Q: How can an antibody grip a site where charged side chains, a hydrophobic patch and exposed backbone lie side by side? The target is a haloacid dehalogenase-like hydrolase from Flavobacteriaceae, and the binder is an Fv.

Target: MKISFDFDSTLSEPEMQELALKFISKGVDVSVTTSRREKMQGLNFSNEDLFEVTDKLGINRDKVVFTNFNPKYQYLKDFDMHFDDDEVEINDINNFPIKCIGFFFEPKVNTNLEKQY

Starting design: VH: QVQLQESGPGLVKPSETLSLTCTVSGGSLSGYIWSWIRQPPGKGLEWIGYIKVGVAANYNPSLRSRVTISVDTSKNQFSLKLSSVTAADTAVYYCARLRTGSPSDPDGEDIWGQGTMVTVSS VL: DIQMTQSPSSLSASVGDRVTITCQASQDILDFLNWYQQKPGKAPKLLIYDANKLETGVPSRFSGSGSGTDFTFTISSLQPEDIATYYCQQWGTPPLTFGLGTKVDIK

This is the structural model for those sequences.
């Protein structure tokens, strides 16, 4: 099983980090798929916040996929699930002919994920 | 060893509904993409639509107003209904499991049924 | 809808010949292109997926190349059992669309 998370407003949130850790503890292959640009030079570390989180969670940096503002469904052919706060991305994933199923996450809902499930 | 078999009437009258069922053996419906494709005699292939379990079907816009694809997980089947048929709907109809783009997933293989001829005639 | 222009519509070649078929998409479809083989009275069989990847059990004489809008399918050494019609099929943008096919015959 391969699972993907968006970063901004998704894996950047504590609730989604807890969920990712639960998947990792069960041996699930966890990646990050973000619309951010990858910095090719060392002059600007604009992804430092992302890598702080992935390092903390034990997600290898080569499991971070940067789409450079391209649609995410183009990068999710091998994934079973993707979590994202962007409804347009989720709708596109679900309507595209790939096995991946998109799950919408709404970080503005002030609930504990453990209490919801 | 996954196999797909189309079934349904081979003759349908104009204005009626064409109804076909694809029975899947040796595998689960969940986690895959299931499609209907047709081929008029002596002509090319036309995609009708596809469905993922738990997600609404996606249809060819040229057929969308007349077509329904559905899944019955309890029978391990998916189906096609095409309403208001004409002679132009005469074709061989195929059901298929589409390759999902996983380059190393052996369970992601493209698999087709043998096809069933449906003739629309009065 | 994405138009797939497949060339040639038919060809005839000798056993052992190199055969080349092309497909052009009306828009950029990245690598979201498949090649199918269909023999008379049979269902299509996937040979190449994602432009250049060989399906399970397909002989290595079949290959594909290209990305974006221009794609090529090659049979490196034509065999008698390769008599069929070959279709390209895009899946980069719904609706899924097929080329019109290339009929391959032996001289």
């Amino acid at each position: 099983m391969k699972i993907s998370f968006d970063f901004d407003s998704t894996l950047s949130e504590p609730e989604m980090q807890e969920l990712a850790l639960k998947f990792i503890s069960k041996g699930v292959d966890v990646s990050v798929t973000t619309s951010r640009r990858e910095k090719m030079q060392g002059l600007n570390f604009s992804n430092e916040d992302l890598f702080e989180v992935t390092d903390k969670l034990g997600i290898n940096r080569d499991k971070v996929v940067f789409t450079n503002f391209n649609p995410k469904y183009q990068y999710l052919k091998d994934f079973d699930m993707h979590f994202d706060d962007d409804e347009v991305e989720i709708n596109d994933i679900n309507n595209f002919p790939i096995k991946c199923i998109g799950f919408f996450f709404e970080p503005k809902v002030n609930t504990n994920l453990e209490k919801q499930y | 060893q996954v196999q797909l078999q189309e079934s349904g009437p081979g003759l349908v009258k104009p204005s009626e509904t064409l109804s076909l069922t694809c029975t899947v053996s040796g595998g689960s419906l969940s986690g895959y993409i299931w499609s209907w494709i047709r081929q008029p005699p002596g002509k090319g292939l036309e995609w009708i639509g596809y469905i993922k379990v738990g997600v609404a079907a996606n249809y060819n816009p040229s057929l969308r107003s007349r077509v329904t694809i559905s899944v019955d997980t309890s029978k391990n089947q998916f189906s096609l209904k095409l309403s208001s048929v004409t002679a132009a709907d005469t074709a061989v109809y195929y059901c298929a499991r589409l390759r999902t783009g996983s380059p190393s997933d052996p369970d992601g293989e493209d698999i087709w049924g043998q096809g069933t001829m449906v003739t629309v005639s009065s | 809808d994405i138009q797939m222009t497949q060339s040639p519509s038919s060809l005839s070649a000798s056993v052992g010949d190199r055969v080349t078929i092309t497909c052009q998409a009306s828009q950029d479809i990245l690598d979201f292109l498949n090649w199918y083989q269909q023999k008379p009275g049979k269902a299509p069989k996937l040979l190449i997926y994602d432009a250049n990847k060989l399906e399970t059990g397909v002989p290595s004489r079949f290959s594909g190349s290209g990305s974006g809008t221009d794609f090529t399918f090659t049979i490196s050494s034509l065999q008698p059992e390769d008599i069929a019609t070959y279709y390209c099929q895009q899946w980069g943008t719904p609706p899924l669309t097929f080329g019109l096919g290339t009929k391959v015959d032996i001289k």

A: Each feature needs a suitable partner, since burying polar groups costs them their water. All the structures and outcomes here are computed predictions about the interface, not measurements. HC and LC mark the binder's heavy and light chain residues, numbered sequentially along each chain; unmarked residues are the target's.

Q: What does LC G92F+P94L do?

A: In CDR-L3, LC Gly92 grazes Tyr73 and Phe96, and LC Pro94 rests against Phe96. Computed binding goes down sharply from the start, and no reliable bound arrangement emerges. The larger side chains may crowd the site or reshape the loop, but neither can be blamed alone.

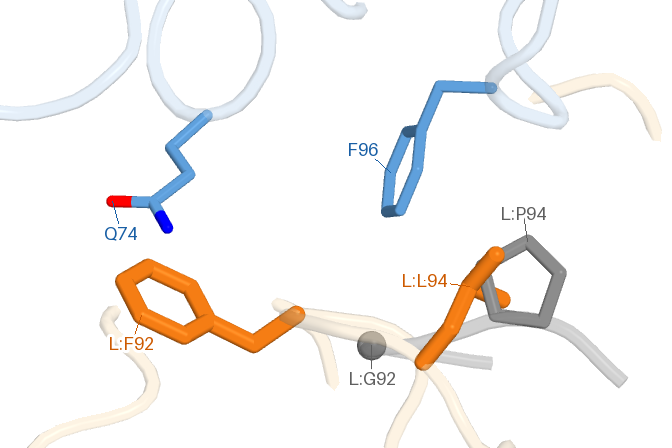
LC G92F+P94L near target Gln74 and Phe96, with old side chains gray, new ones orange and target residues blue. Here and below, any dashes link polar atoms that lie close in one sampled model; the description keeps to bonds found in a majority of the models.

Q: And HC T100V+S102T?

A: In CDR-H3, HC Thr100 skims Lys77, Ile98 and Lys99, while HC Ser102 hydrogen-bonds to Asp78. The pair is predicted to boost binding, making this design the incumbent, on which further substitutions build. HC Val100 packs against Lys99, HC Thr102 meets Asp78 through packing and a backbone hydrogen bond, and HC Lys52 adds packing with Asn94. A closer fit probably helps, though the substitutions' shares cannot be separated.

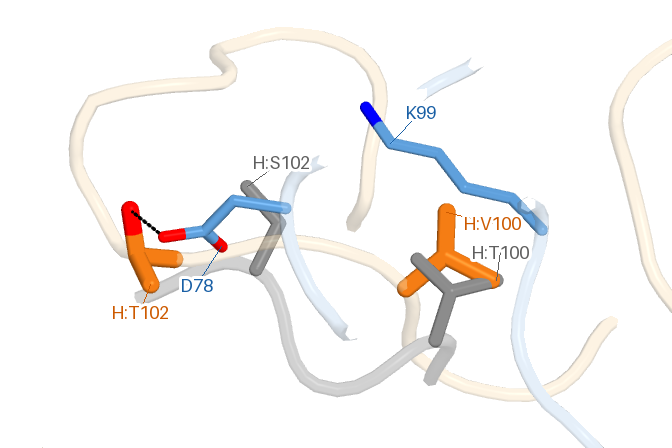
HC T100V+S102T beside target Asp78 and Lys99.

Q: What about HC Y50F+K52I?

A: In CDR-H2, HC Tyr50 hydrogen-bonds to the Asn95 backbone and lies against Phe96 and Pro97. HC Lys52 hydrogen-bonds to the backbone of Ile93, Asn94, Phe96, Ile98 and Cys100, and contacts Asn94 and Ile101. Computed binding goes far down, and the design cannot be placed with confidence. Both substitutions remove hydrogen-bond donors, likely leaving target carbonyls without partners.

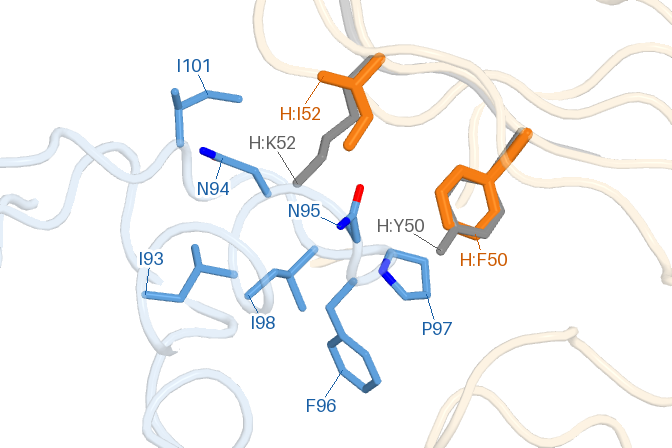
HC Y50F+K52I overlaid on the incumbent's pose, with target Ile93 through Ile98 and Ile101.

Q: How does HC G101D fare?

A: HC Gly101, in CDR-H3, lightly touches Lys77, Asp78 and Lys99. Aspartate is predicted to diminish binding greatly. With no dependable pose, the cause is uncertain: Asp78 may repel it, or the loop may need glycine's small size and flexibility.

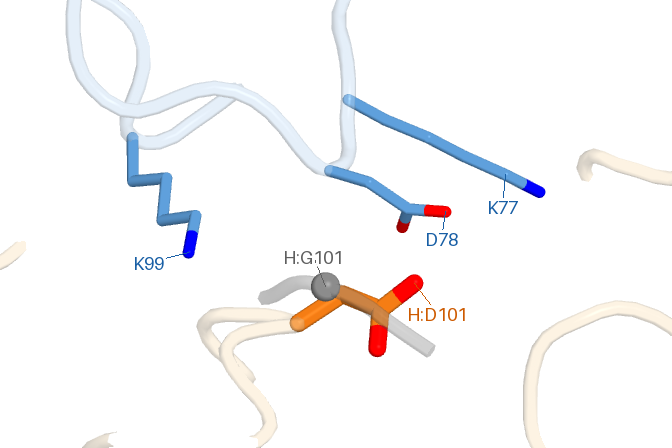
HC G101D with target Lys77, Asp78 and Lys99.

Q: What happens with LC D31Y?

A: LC Asp31, in CDR-L1, forms a salt bridge with Lys77. With tyrosine, computed binding goes down. The ring only brushes Gln74, and LC Phe32 loses its packing with Lys77. The HC Gly101 backbone gains a hydrogen bond to that lysine, apparently too little to replace the charge pair.

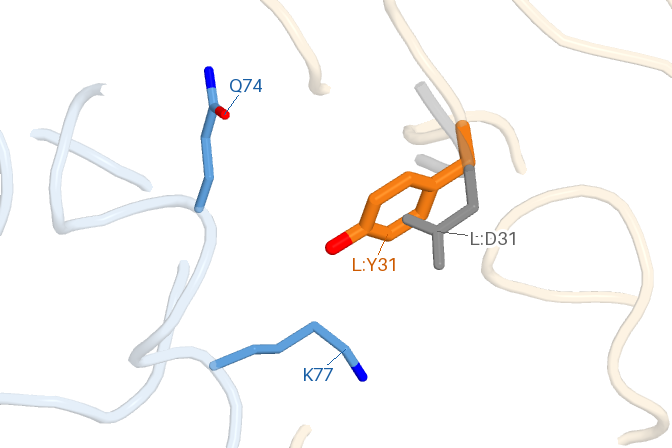
LC D31Y near target Gln74 and Lys77.

Q: And HC V100L?

A: HC Val100 sits against Lys99. This substitution is predicted to diminish binding. Leucine packs there too, so the contacts offer no explanation; perhaps valine's compact shape suits the loop better.

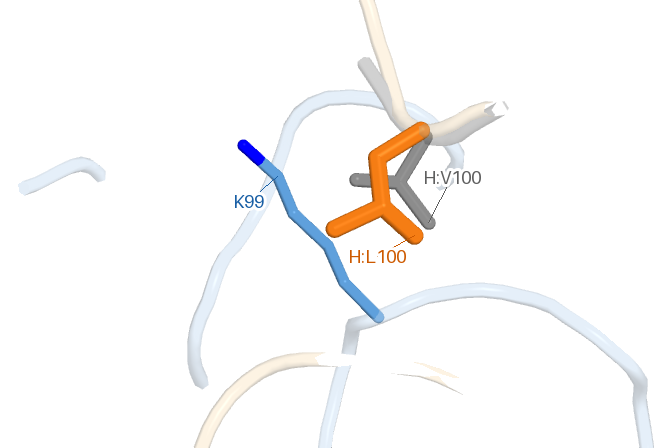
HC V100L beside target Lys99.

Q: What does HC A57T do?

A: HC Ala57, in CDR-H2, has no lasting contact with the target. Computed binding goes up, and the incumbent takes on the threonine. It only grazes Asn95, but HC Val55 now packs against Ile101 and HC Ala56 against Asn95. This suggests an indirect effect, with the loop settling closer.

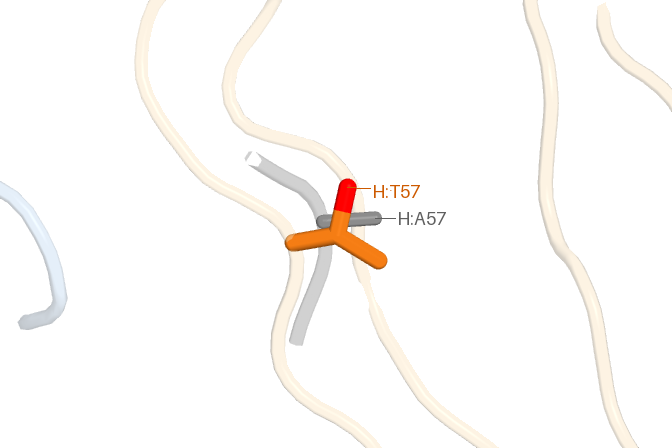
Close-up of HC A57T.

Q: What about HC P103K?

A: HC Pro103, in CDR-H3, makes no consistent target contact. Lysine is predicted to boost binding and is carried forward. It scarcely reaches Asp78, but HC Thr102 gains packing with Lys77 and a further hydrogen bond to Asp78, while HC Asp105 loses its salt bridge to Lys99. Removing proline's constraint may let the neighboring threonine seat better.

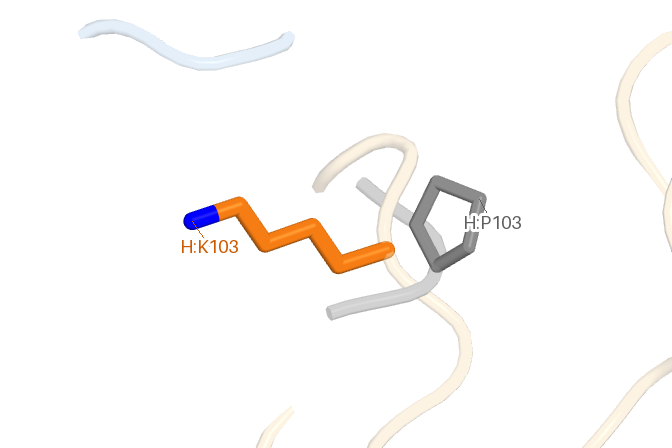
Close-up of HC P103K.

Q: How does LC D31T fare?

A: It replaces the aspartate paired with Lys77, and computed binding goes down steeply. Threonine hydrogen-bonds to that lysine, but a neutral hydroxyl seems a poor substitute for a negative charge.

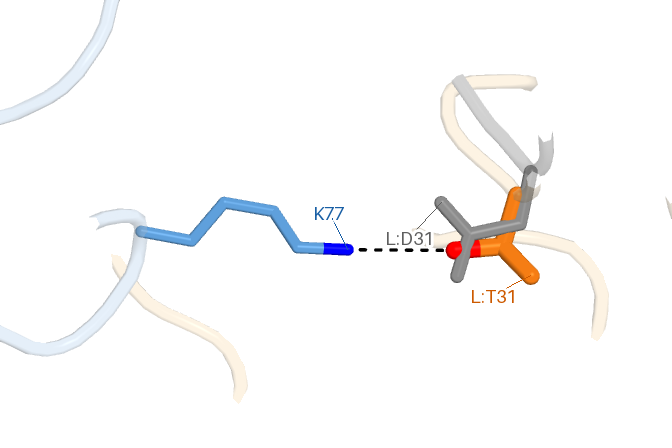
LC D31T beside target Lys77.

Q: And HC L98M?

A: HC Leu98, in CDR-H3, just reaches Pro97. Computed binding is essentially unchanged, so the incumbent keeps leucine. Methionine does pack against Pro97, a gain perhaps offset by the cost of ordering a flexible side chain.

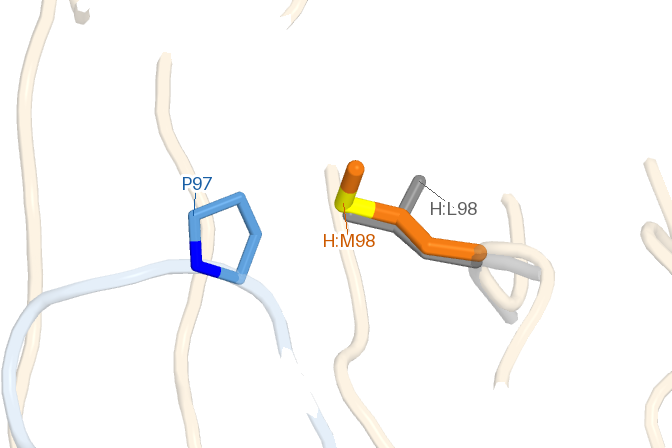
HC L98M beside target Pro97.

Q: What happens with HC Y50G?

A: In the incumbent, HC Tyr50 hydrogen-bonds to the Asn95 backbone and leans on Pro97. Glycine is predicted to diminish binding severely. No trustworthy pose remains, plausibly because both ring and hydroxyl are gone.

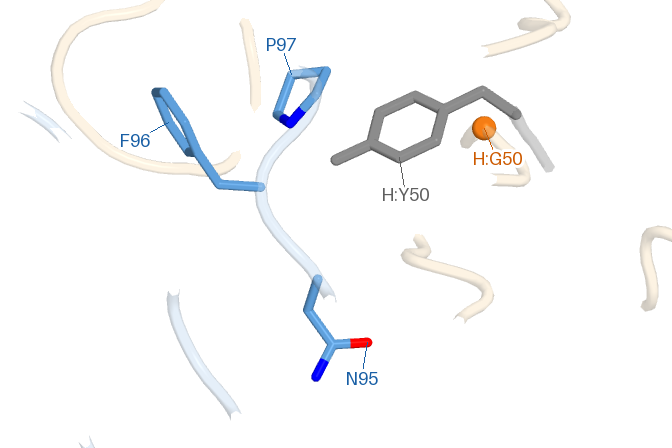
HC Y50G with target Asn95, Phe96 and Pro97.

Q: What does HC K103A do?

A: HC Lys103 has only a glancing contact with Asp78. Computed binding holds about level, and lysine stays. Alanine brushes Asp78 too, suggesting that the earlier gain owes more to losing proline than to adding charge.

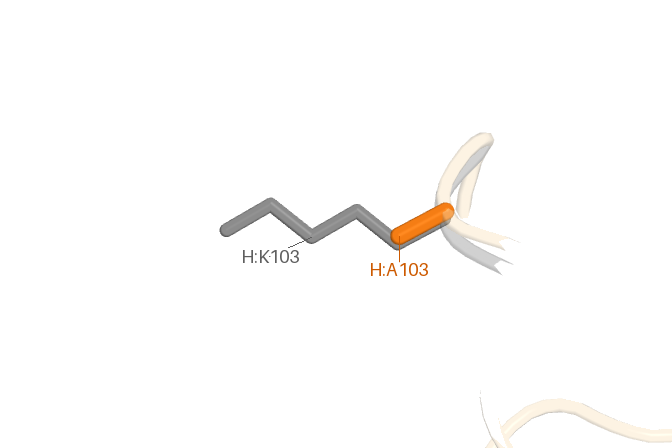
Close-up of HC K103A.

Q: What about LC D50E+P94V?

A: LC Asp50, in CDR-L2, packs and forms a salt bridge with Lys77, while LC Pro94 lies against Phe96. Computed binding goes down markedly. Glutamate preserves the Lys77 interactions, but valine finds no stable contact, and LC Trp91 loses its packing with Ile98. Lost hydrophobic contact is a plausible cause, though neither substitution is isolated.

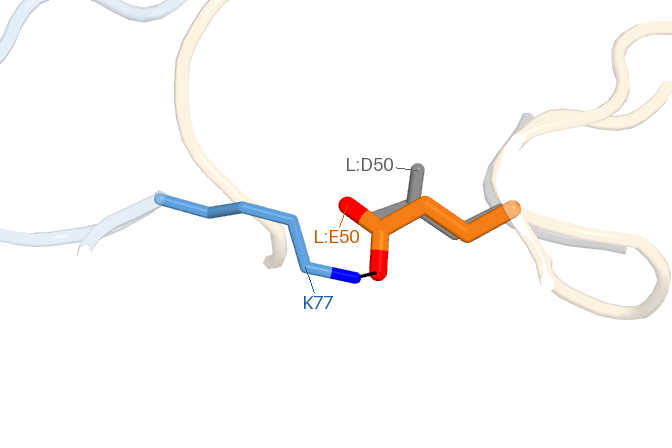
LC D50E beside target Lys77.

Q: And HC T102N + LC D31K?

A: HC Thr102 nestles against Lys77 and Asp78, hydrogen-bonding to the latter, and LC Asp31 pairs with Lys77. Together the substitutions are predicted to diminish binding greatly. Asparagine only skims Lys77 and Asp78, the new lysine holds no contact, and LC Lys53 now lies close to the like-charged Lys77. Lost contacts and repulsion may both contribute.

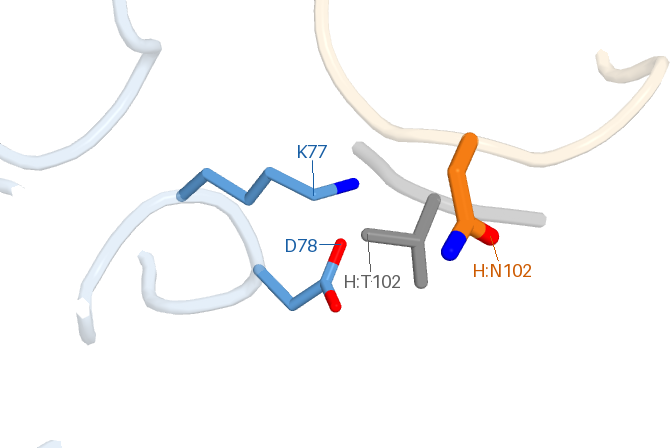
HC T102N near target Lys77 and Asp78.

Q: How does HC Y50N fare?

A: It replaces the tyrosine that meets Pro97 and the Asn95 backbone. Computed binding goes far down, with no convincing placement on the target. Asparagine can donate a hydrogen bond, but probably lacks tyrosine's reach and packing surface.

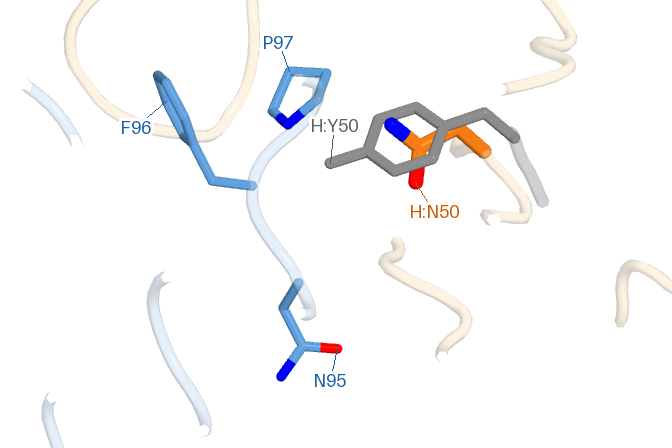
HC Y50N with target Asn95, Phe96 and Pro97.

Q: Which design comes out best?

A: The one carrying HC A57T+T100V+S102T+P103K, with LC unchanged. Its computed binding is far above the start's, and its interface is confidently predicted.

Final design: VH: QVQLQESGPGLVKPSETLSLTCTVSGGSLSGYIWSWIRQPPGKGLEWIGYIKVGVATNYNPSLRSRVTISVDTSKNQFSLKLSSVTAADTAVYYCARLRVGTKSDPDGEDIWGQGTMVTVSS VL: DIQMTQSPSSLSASVGDRVTITCQASQDILDFLNWYQQKPGKAPKLLIYDANKLETGVPSRFSGSGSGTDFTFTISSLQPEDIATYYCQQWGTPPLTFGLGTKVDIK

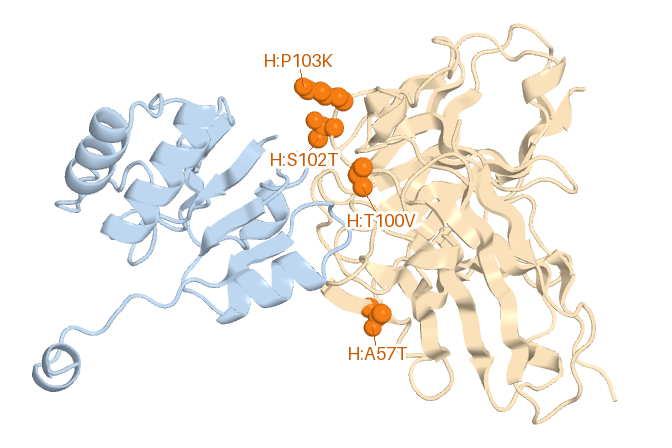
The whole final complex, with the target pale blue, the binder pale orange and side chains that differ from the start as orange spheres.

Q: So what does this target want from a binder?

A: The predictions favor acidic partners for Lys77, here LC Asp31 and LC Asp50, and long hydrogen-bond donors, HC Tyr50 and HC Lys52, for the backbone between Ile93 and Cys100. Nonpolar surfaces from HC Ile33, LC Phe32, LC Trp91 and LC Pro94 cover the patch formed by Phe96, Pro97 and Ile98. Around that core, they favor the compact, branched pair of HC Val100 and HC Thr102, threonine at HC 57, and lysine or alanine over proline at HC 103.

They argue against removing the charge of LC Asp31, shortening HC Tyr50, or placing aspartate at HC 101 or leucine at HC 100. Keeping HC Lys52, LC Asp50, LC Gly92 and LC Pro94 also looks prudent, though that evidence comes only from paired substitutions.